One aspartate stood out at this site, a negative charge in a loop made mostly of greasy residues, next to a helical stretch and a short strand. The target was a molybdopterin oxidoreductase from Hyphomicrobiales, possibly just one domain of it, and the binder was a nanobody. Nothing here was measured: structures and binding effects alike were computational predictions.

The target sequence: MMARVIHAIQCIGCPIGCGGEVAVEDGVVAAMTGFTCNKGLAYAAEEVVAPKRMVTTTVRVSGGGLPLLPVVSATPVPKERIFDCLSLLRGVAVEAPVAEGAIIVADALGLGVDFRAARDISLAQ

The starting nanobody, numbered sequentially along its chain: QVQLVESGGGLVQVGGSLRLSCVVSGSFSSNAIMGWYRQAPGKRREMVADITSNGIAFYAGSVKGRFTISRDNAKKTSYLQMNNVKPEDTGVYYCRLTLIYSYWGQGTQVTVSS

Predicted structure:
């Protein structure tokens, strides 16, 4: 049994900002209406079937002047894997010092996404 | 340097069980993440399971409920218990050690036969 679900999507891919509807059947785009450019079509299709988001959180630091290090994903994380990434990073600890931009977790959960330090953390006094 | 050695691979019947082990030698952070990844012929390497140093485990949806990852920090060893195996579980299984850097084993073949 195929079920069609309609999503209303506002495009953020161009200055016009067109909006429309995307029909999805069994996880596949079946139809799109209302979009005026190829960027809007591509954005809407990806948003409904493969949405991704940048992720920020903190990890524990030992030996540092601060006990928590903010980290950010280097690239967007698939929306359905964000909670897994947050849970993974809650189990991660690193040792000071840490340089801003340093990789903290490489290729998290095999997603091809690195998590990087969002600030420096020096050794504790 | 860090070396990872997998063992326990082989032939297993559909519905059967197999236990993989990975022993890590060398100097590495006790905070490292241990994991198991697999690659079937003609496919990309995929995550099977990861486990943090304090025991939080993650699984691919295709193996959840059937596979269990565990680790023994004192022995520097991770284990993958594979239960109720299916034909799609066939592939080369690699252990992984990661945090800032990723280290990989050479892989062990698992073949599921009917």
């Amino acid at each position: 049994m195929m079920a069609r679900v309609i999503h209303a999507i506002q495009c953020i891919g161009c200055p016009i900002g067109c909006g429309g509807e995307v029909a999805v059947e069994d996880g596949v785009v079946a139809a799109m209406t209302g979009f005026t450019c190829n960027k809007g079509l591509a954005y809407a299709a990806e948003e409904v079937v493969a949405p991704k988001r940048m992720v920020t959180t903190t990890v524990r630091v030992s030996g540092g002047g601060l006990p928590l290090l903010p980290v950010v994903s280097a690239t967007p994380v698939p929306k359905e894997r964000i909670f897994d990434c947050l849970s993974l990073l809650r189990g991660v600890a690193v040792e000071a010092p840490v340089a801003e931009g340093a990789i903290i977790v490489a290729d998290a959960l095999g997603l091809g996404v690195d998590f990087r330090a969002a600030r420096d953390i020096s050794l504790a006094q | 340097q860090v070396q990872l050695v997998e063992s326990g691979g082989g032939l297993v019947q559909v519905g059967g069980s197999l236990r993989l082990s990975c022993v890590v030698s060398g100097s590495f952070s006790s905070n490292a993440i241990m994991g198991w990844y697999r690659q079937a012929p003609g496919k990309r390497r995929e995550m099977v399971a990861d486990i943090t140093s304090n025991g939080i485990a993650f699984y691919a949806g295709s193996v959840k409920g059937r596979f269990t990852i565990s680790r023994d920090n004192a022995k520097k060893t991770s284990y993958l218990q594979m239960n109720n195996v299916k034909p799609e579980d066939t592939g080369v299984y690699y252990c992984r050690l990661t945090l800032i850097y990723s280290y990989w084993g050479q892989g062990t073949q698992v073949t599921v036969s009917s």

That aspartate was the target's D107. In the starting model, the binder's CDR3 ran alongside its loop, framework residues covered the target's L109 and G110, and CDR1 and CDR2 faced the helix and strand. A script chose the edits, applying each set to the current lead.

## Candidate 1: F58R

F58R, in CDR2, was predicted to be very harmful. The phenylalanine had rested against the target's D84, S87, L88 and L109, bridging helix and loop. With arginine, the complex could not be modelled reliably. Although D84 offered an opposite charge, the two leucines probably suited a nonpolar ring much better.

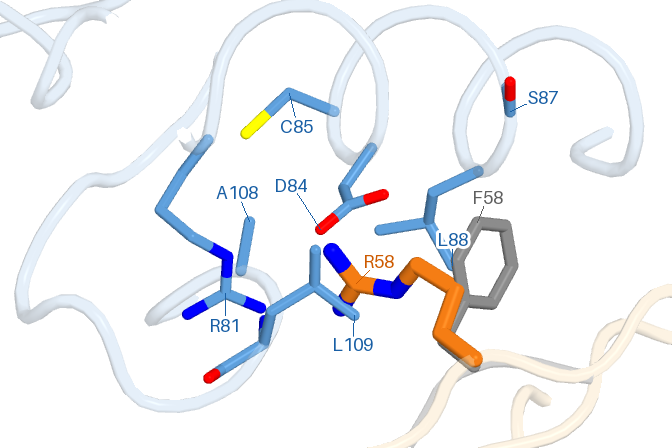
F58R laid onto the earlier pose near target D84, S87, L88 and L109, with the old side chain gray, the new one orange and the target blue. In every panel, a dashed line is a polar contact in that particular model; the text goes by what most predictions agree on, which may be fewer bonds.

## Candidate 2: R96P

R96P, in CDR3, brought a large predicted loss. The arginine had formed a salt bridge with the target's D107 and hydrogen bonds to the backbone of A106 and D107. Proline could supply neither and may also have strained the binder's backbone. No dependable binding arrangement emerged.

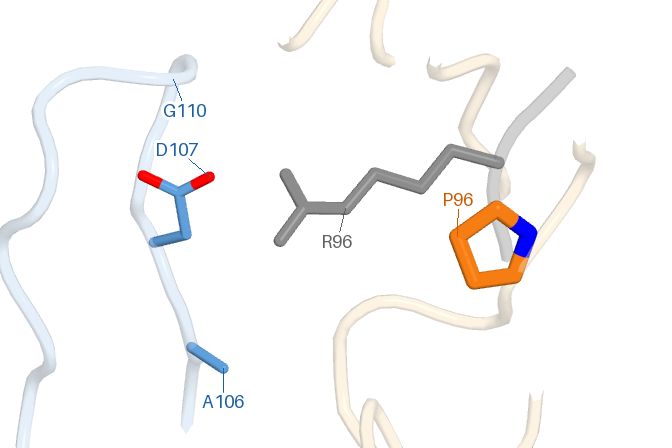
R96P beside target A106, D107 and G110.

## Candidate 3: I100V

I100V, also in CDR3, was predicted to be helpful and became the current lead. The isoleucine had shared a backbone hydrogen bond with the target's I104, whereas valine only brushed I103, I104 and A106. Those lighter contacts did not explain the gain.

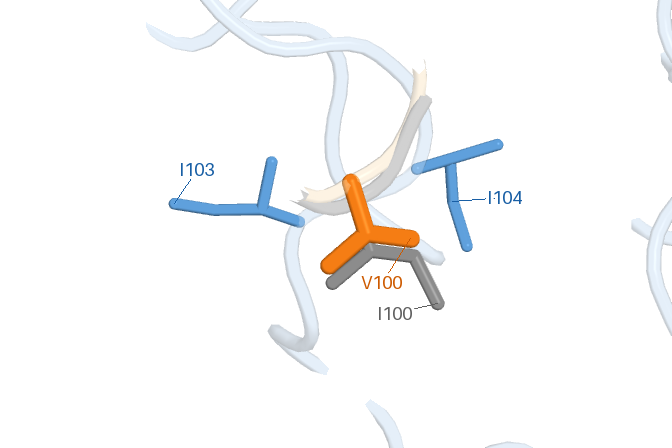
I100V next to target I103 and I104.

## Candidate 4: I33P/I56G

Together, I33P/I56G gave a large predicted loss. In CDR1, I33 had leaned on the target's L88, while I56 in CDR2 had grazed S87. The variant had no trustworthy placement on the target. Losing a hydrophobic contact or disturbing the backbone could have been responsible, but neither edit was tested alone.

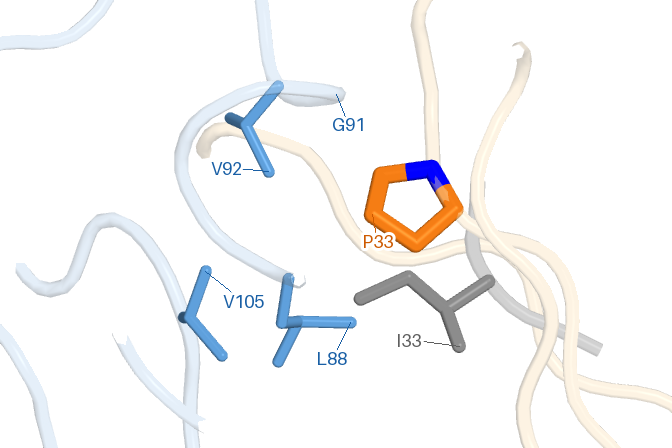
I33P facing target L88, G91, V92 and V105.

## Candidate 5: V100P/S102R

The CDR3 pair V100P/S102R was predicted to be harmless, with no real gain, so the current lead stayed. Both positions had touched the target only lightly. Now proline sat against the target's I103 and I104 and made a backbone hydrogen bond with A106, while arginine formed a salt bridge with D107. However, the binder's R96 and L99 lost their hydrogen bonds to A106, so the new interactions may simply have replaced old ones.

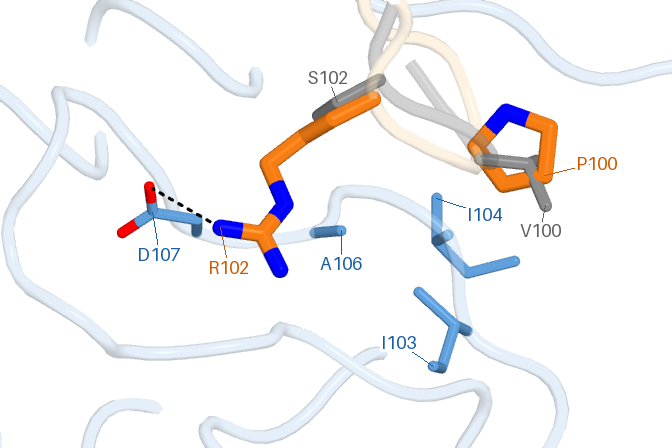
V100P/S102R along target I103, I104, A106 and D107.

## Candidate 6: R96Q

R96Q was predicted to be severely harmful. Glutamine could still donate hydrogen bonds, but it was shorter than arginine and had no charge to pair with the target's D107. The binding arrangement again became uncertain. Since this edit lacked proline's backbone constraints, it pointed to the arginine side chain itself as important.

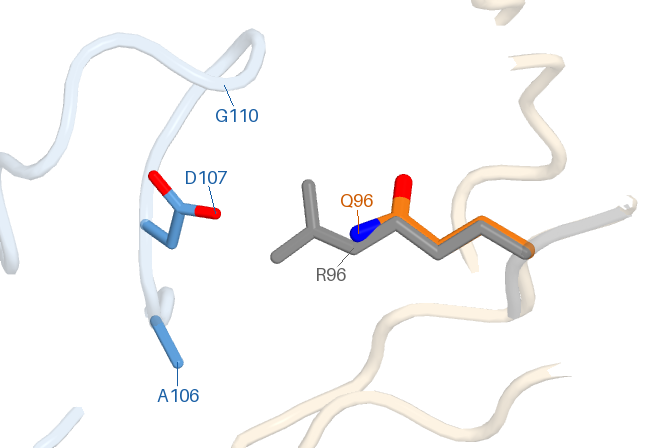
R96Q laid onto the earlier pose near target A106, D107 and G110.

## Candidate 7: S53A/S102Q

S53A/S102Q produced a predicted gain, and both edits were carried forward. In CDR2, alanine skimmed the target's G91 just as serine had. In CDR3, the longer glutamine settled against A106, which serine had scarcely reached. The binder's I33 also gained contact with the target's V92 and V105, and its L99 with V94, although N31 and L99 each lost a hydrogen bond. Better nonpolar packing may have outweighed those losses, but neither edit could be credited alone.

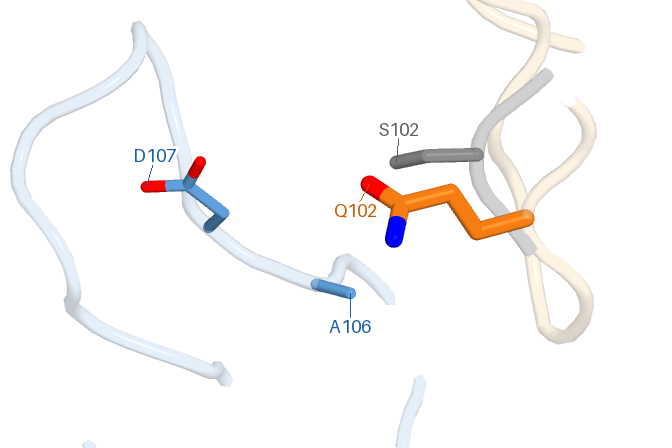
S102Q beside target A106 and D107.

## Candidate 8: T98F

For T98F, in CDR3, the predicted loss was large. Threonine had lightly touched the target's V105 and A106, and phenylalanine spread across I103, I104, V105 and A106. That sounded like a good hydrophobic match, but the binder's Y37 lost its hold on the target's G110, and D50 came away from L109. The bulky ring probably wedged that end of the loop away from the binder.

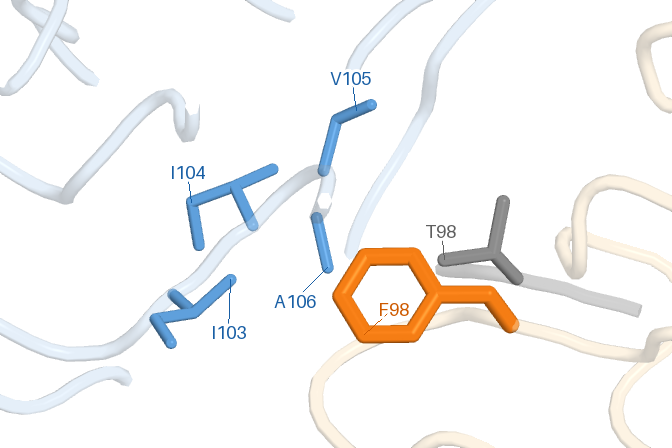
T98F against target I103, I104, V105 and A106.

## Candidate 9: A53D/N54G

A53D/N54G, in CDR2, was predicted to be harmful. Both original residues had grazed the target's G91. Aspartate still did, but glycine made no lasting contact. The binder's T52 also slipped off G91, even as its N31 regained a hydrogen bond to the target's A93. Either the added charge or a looser CDR2 turn might have been the cause.

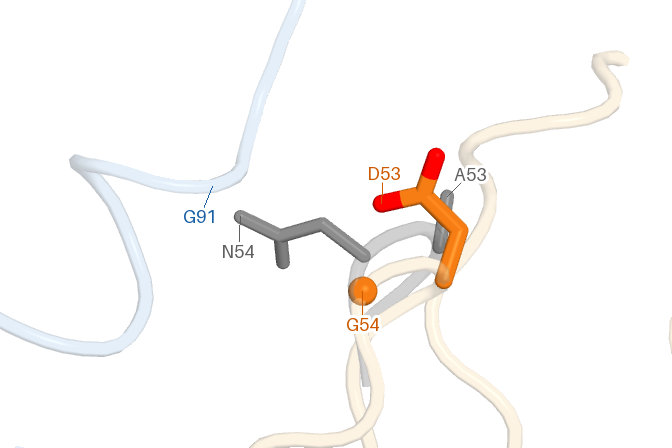
A53D/N54G near target G91.

## Candidate 10: D50S

D50S left predicted binding essentially unchanged and was not kept. This CDR2 aspartate had lain against the target's L109, which the smaller serine only just reached. A leucine offered nothing for a charge to pair with, so the acid was apparently dispensable.

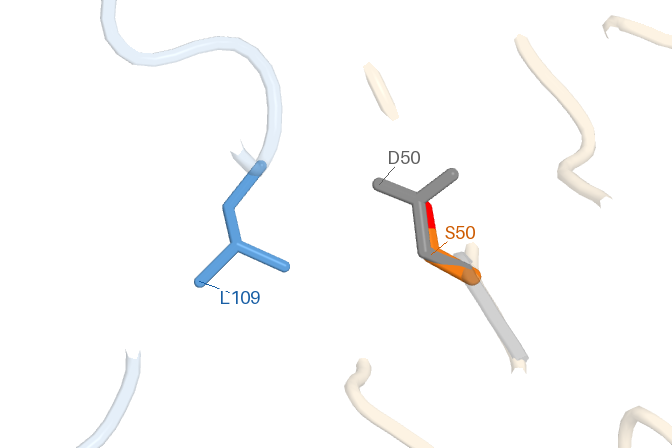
D50S next to target L109.

## Candidate 11: F58S

A large predicted loss followed F58S. Where the ring had fitted closely against the target's helix and loop, serine made only glancing contact with D84, L88 and L109. The binder shifted, and its D50 lost contact with L109 too. Taken with the arginine result, this suggested that the position needed both bulk and nonpolar character.

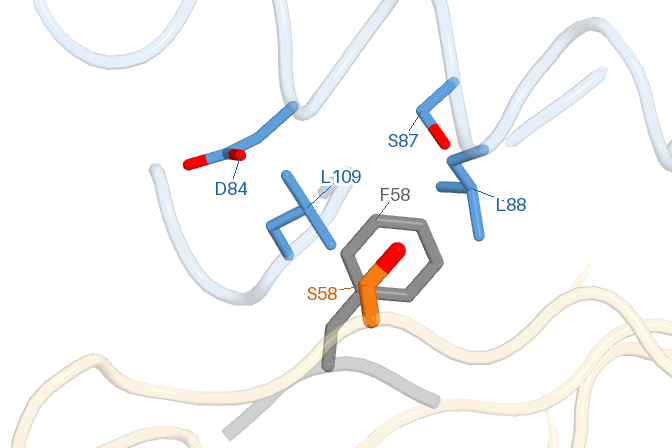
F58S facing target D84, S87, L88 and L109.

## Candidate 12: T98S

T98S was predicted to be harmless but no improvement, and threonine stayed. Serine kept the same light touch on the target's V105 and A106. The position seemed to accept either small hydroxyl side chain, while having too little room for phenylalanine.

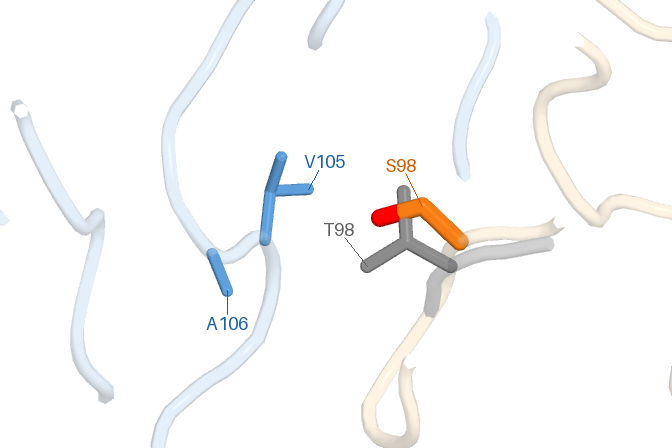
T98S beside target V105 and A106.

## Candidate 13: N31V/I33R

The CDR1 pair N31V/I33R was predicted to be strongly harmful. N31 had rested on the target's A93, and I33 had nestled among L88, V92 and V105. No credible complex emerged for the variant. Pushing a charge into that greasy patch was the likeliest cause, although the valine's share remained unknown.

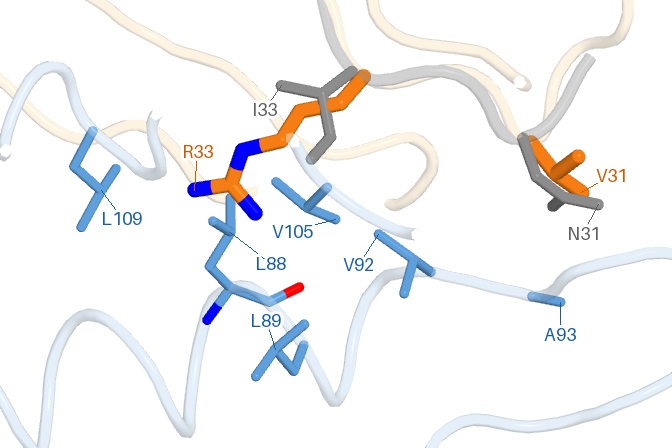
N31V/I33R laid onto the earlier pose near target L88, V92, A93, V105 and L109.

## Candidate 14: V100A

With V100A came a predicted gain and a change of current lead. By this stage the valine had a backbone hydrogen bond with the target's I104, whereas alanine only brushed I103, I104 and A106. Elsewhere, the binder's N31 and L99 recovered hydrogen bonds to the target's A93 and A106, and Q102 met D107. In exchange, R96 lost its bond to A106, and L99 left V94. Trimming isoleucine to valine and then alanine perhaps let CDR3 settle more comfortably.

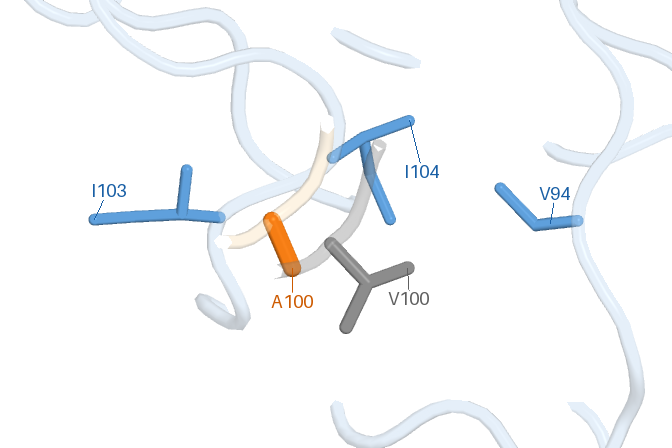
V100A near target V94, I103 and I104.

## Candidate 15: N31Y/T52I

N31Y/T52I amounted to neither a predicted gain nor a loss, and was set aside. Tyrosine gave up asparagine's hydrogen bond to the target's A93 but lay across V92 and A93. In CDR2, isoleucine kept threonine's contact with the target's G91 and reached L88. The extra nonpolar contact may only have compensated for the lost bond.

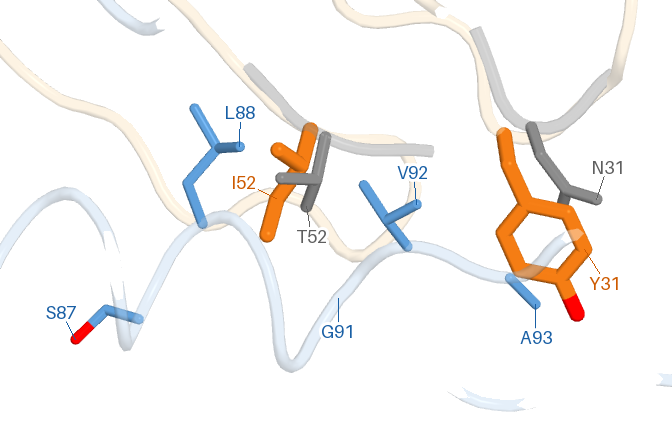
N31Y/T52I along target S87, L88, G91, V92 and A93.

## Candidate 16: T52S/R96A

T52S/R96A was predicted to be very harmful. T52 had sat against the target's G91, and R96 had held D107 by both side chain and backbone. The variant could not be placed with confidence. Given the earlier replacements of R96, losing the arginine was probably enough, and the serine's effect stayed unknown.

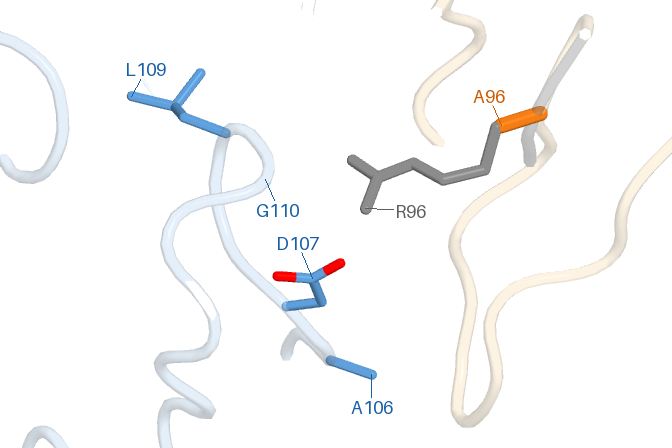
R96A laid onto the earlier pose near target A106, D107, L109 and G110.

## Candidate 17: N31Y

On its own, N31Y was predicted to be neutral and was not adopted. Tyrosine kept contact with the target's A93 without asparagine's hydrogen bond, while the binder's L99 gained contact with the target's V92. That hydrogen bond therefore appeared replaceable.

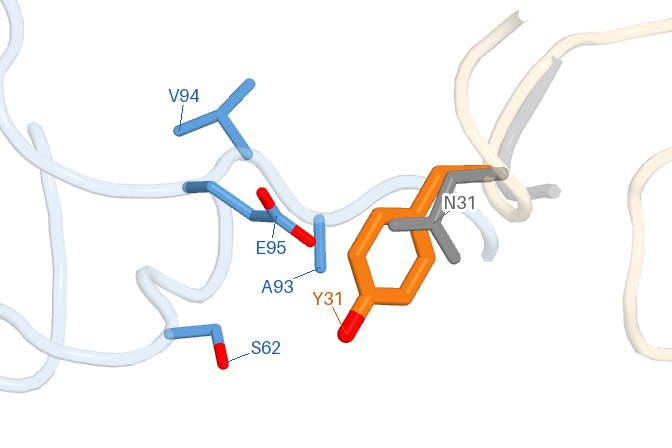
N31Y near target A93, V94 and E95.

## Candidate 18: T52I

T52I alone was predicted to be harmless, without displacing the current lead. Isoleucine again added the target's L88 to threonine's contact with G91. The chemistry looked suitable, and the contacts did not explain why no gain followed.

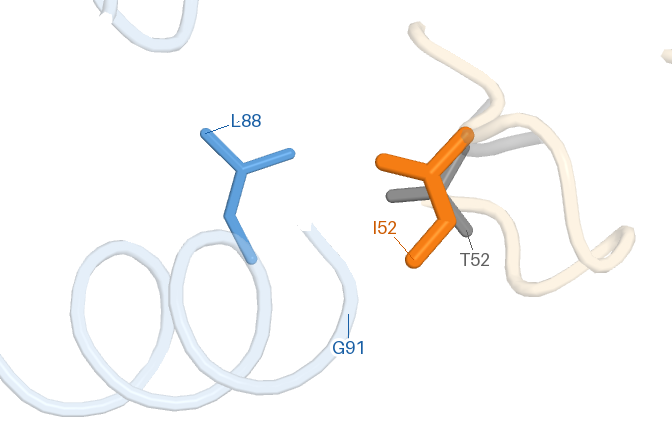
T52I beside target L88 and G91.

## What the predictions favored

The best design overall was candidate 14, which differed from the start by S53A/I100A/S102Q. Its predicted gain over the start was large, and its interface was modelled with confidence.

Its sequence: QVQLVESGGGLVQVGGSLRLSCVVSGSFSSNAIMGWYRQAPGKRREMVADITANGIAFYAGSVKGRFTISRDNAKKTSYLQMNNVKPEDTGVYYCRLTLAYQYWGQGTQVTVSS

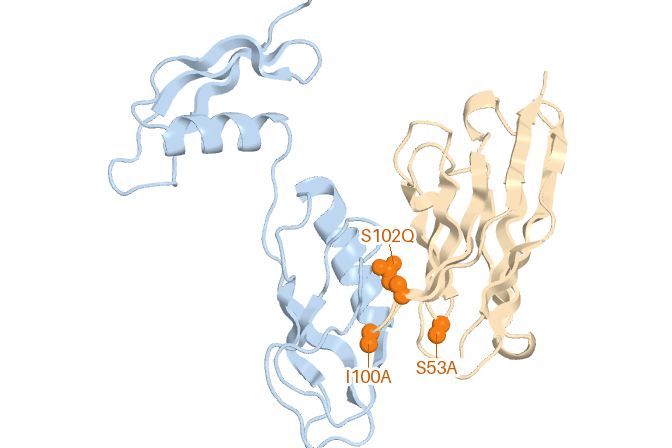
The whole final complex, with the target pale blue, the binder pale orange and the side chains that differ from the start as orange spheres.

The predictions favored a binder with one well-placed charge and a close nonpolar fit. Arginine at 96 paired with the target's D107, and phenylalanine at 58 spanned the target's L88 and L109. Isoleucine at 33 also looked worth keeping against the target's L88 and V105, though it was only ever changed in pairs. The binder's Y37 and M47 covered the target's L109, and its L99 bonded to the backbone of A106, but those three positions went untested.

Along CDR3, the models favored threonine or serine at 98 and alanine at 100. Glutamine at 102 helped in combination with alanine at 53. Positions 31, 50 and 52 tolerated some substitutions without benefit.

The changes to avoid were removing the arginine at 96, putting a charged or small polar residue at 58, and adding bulk at 98. With less certainty, the same went for proline or arginine at 33 and the aspartate and glycine pair at 53 and 54. Against this target, extra contact alone did not bring a predicted gain, and keeping the existing fit around D107 and the two leucines appeared to matter more.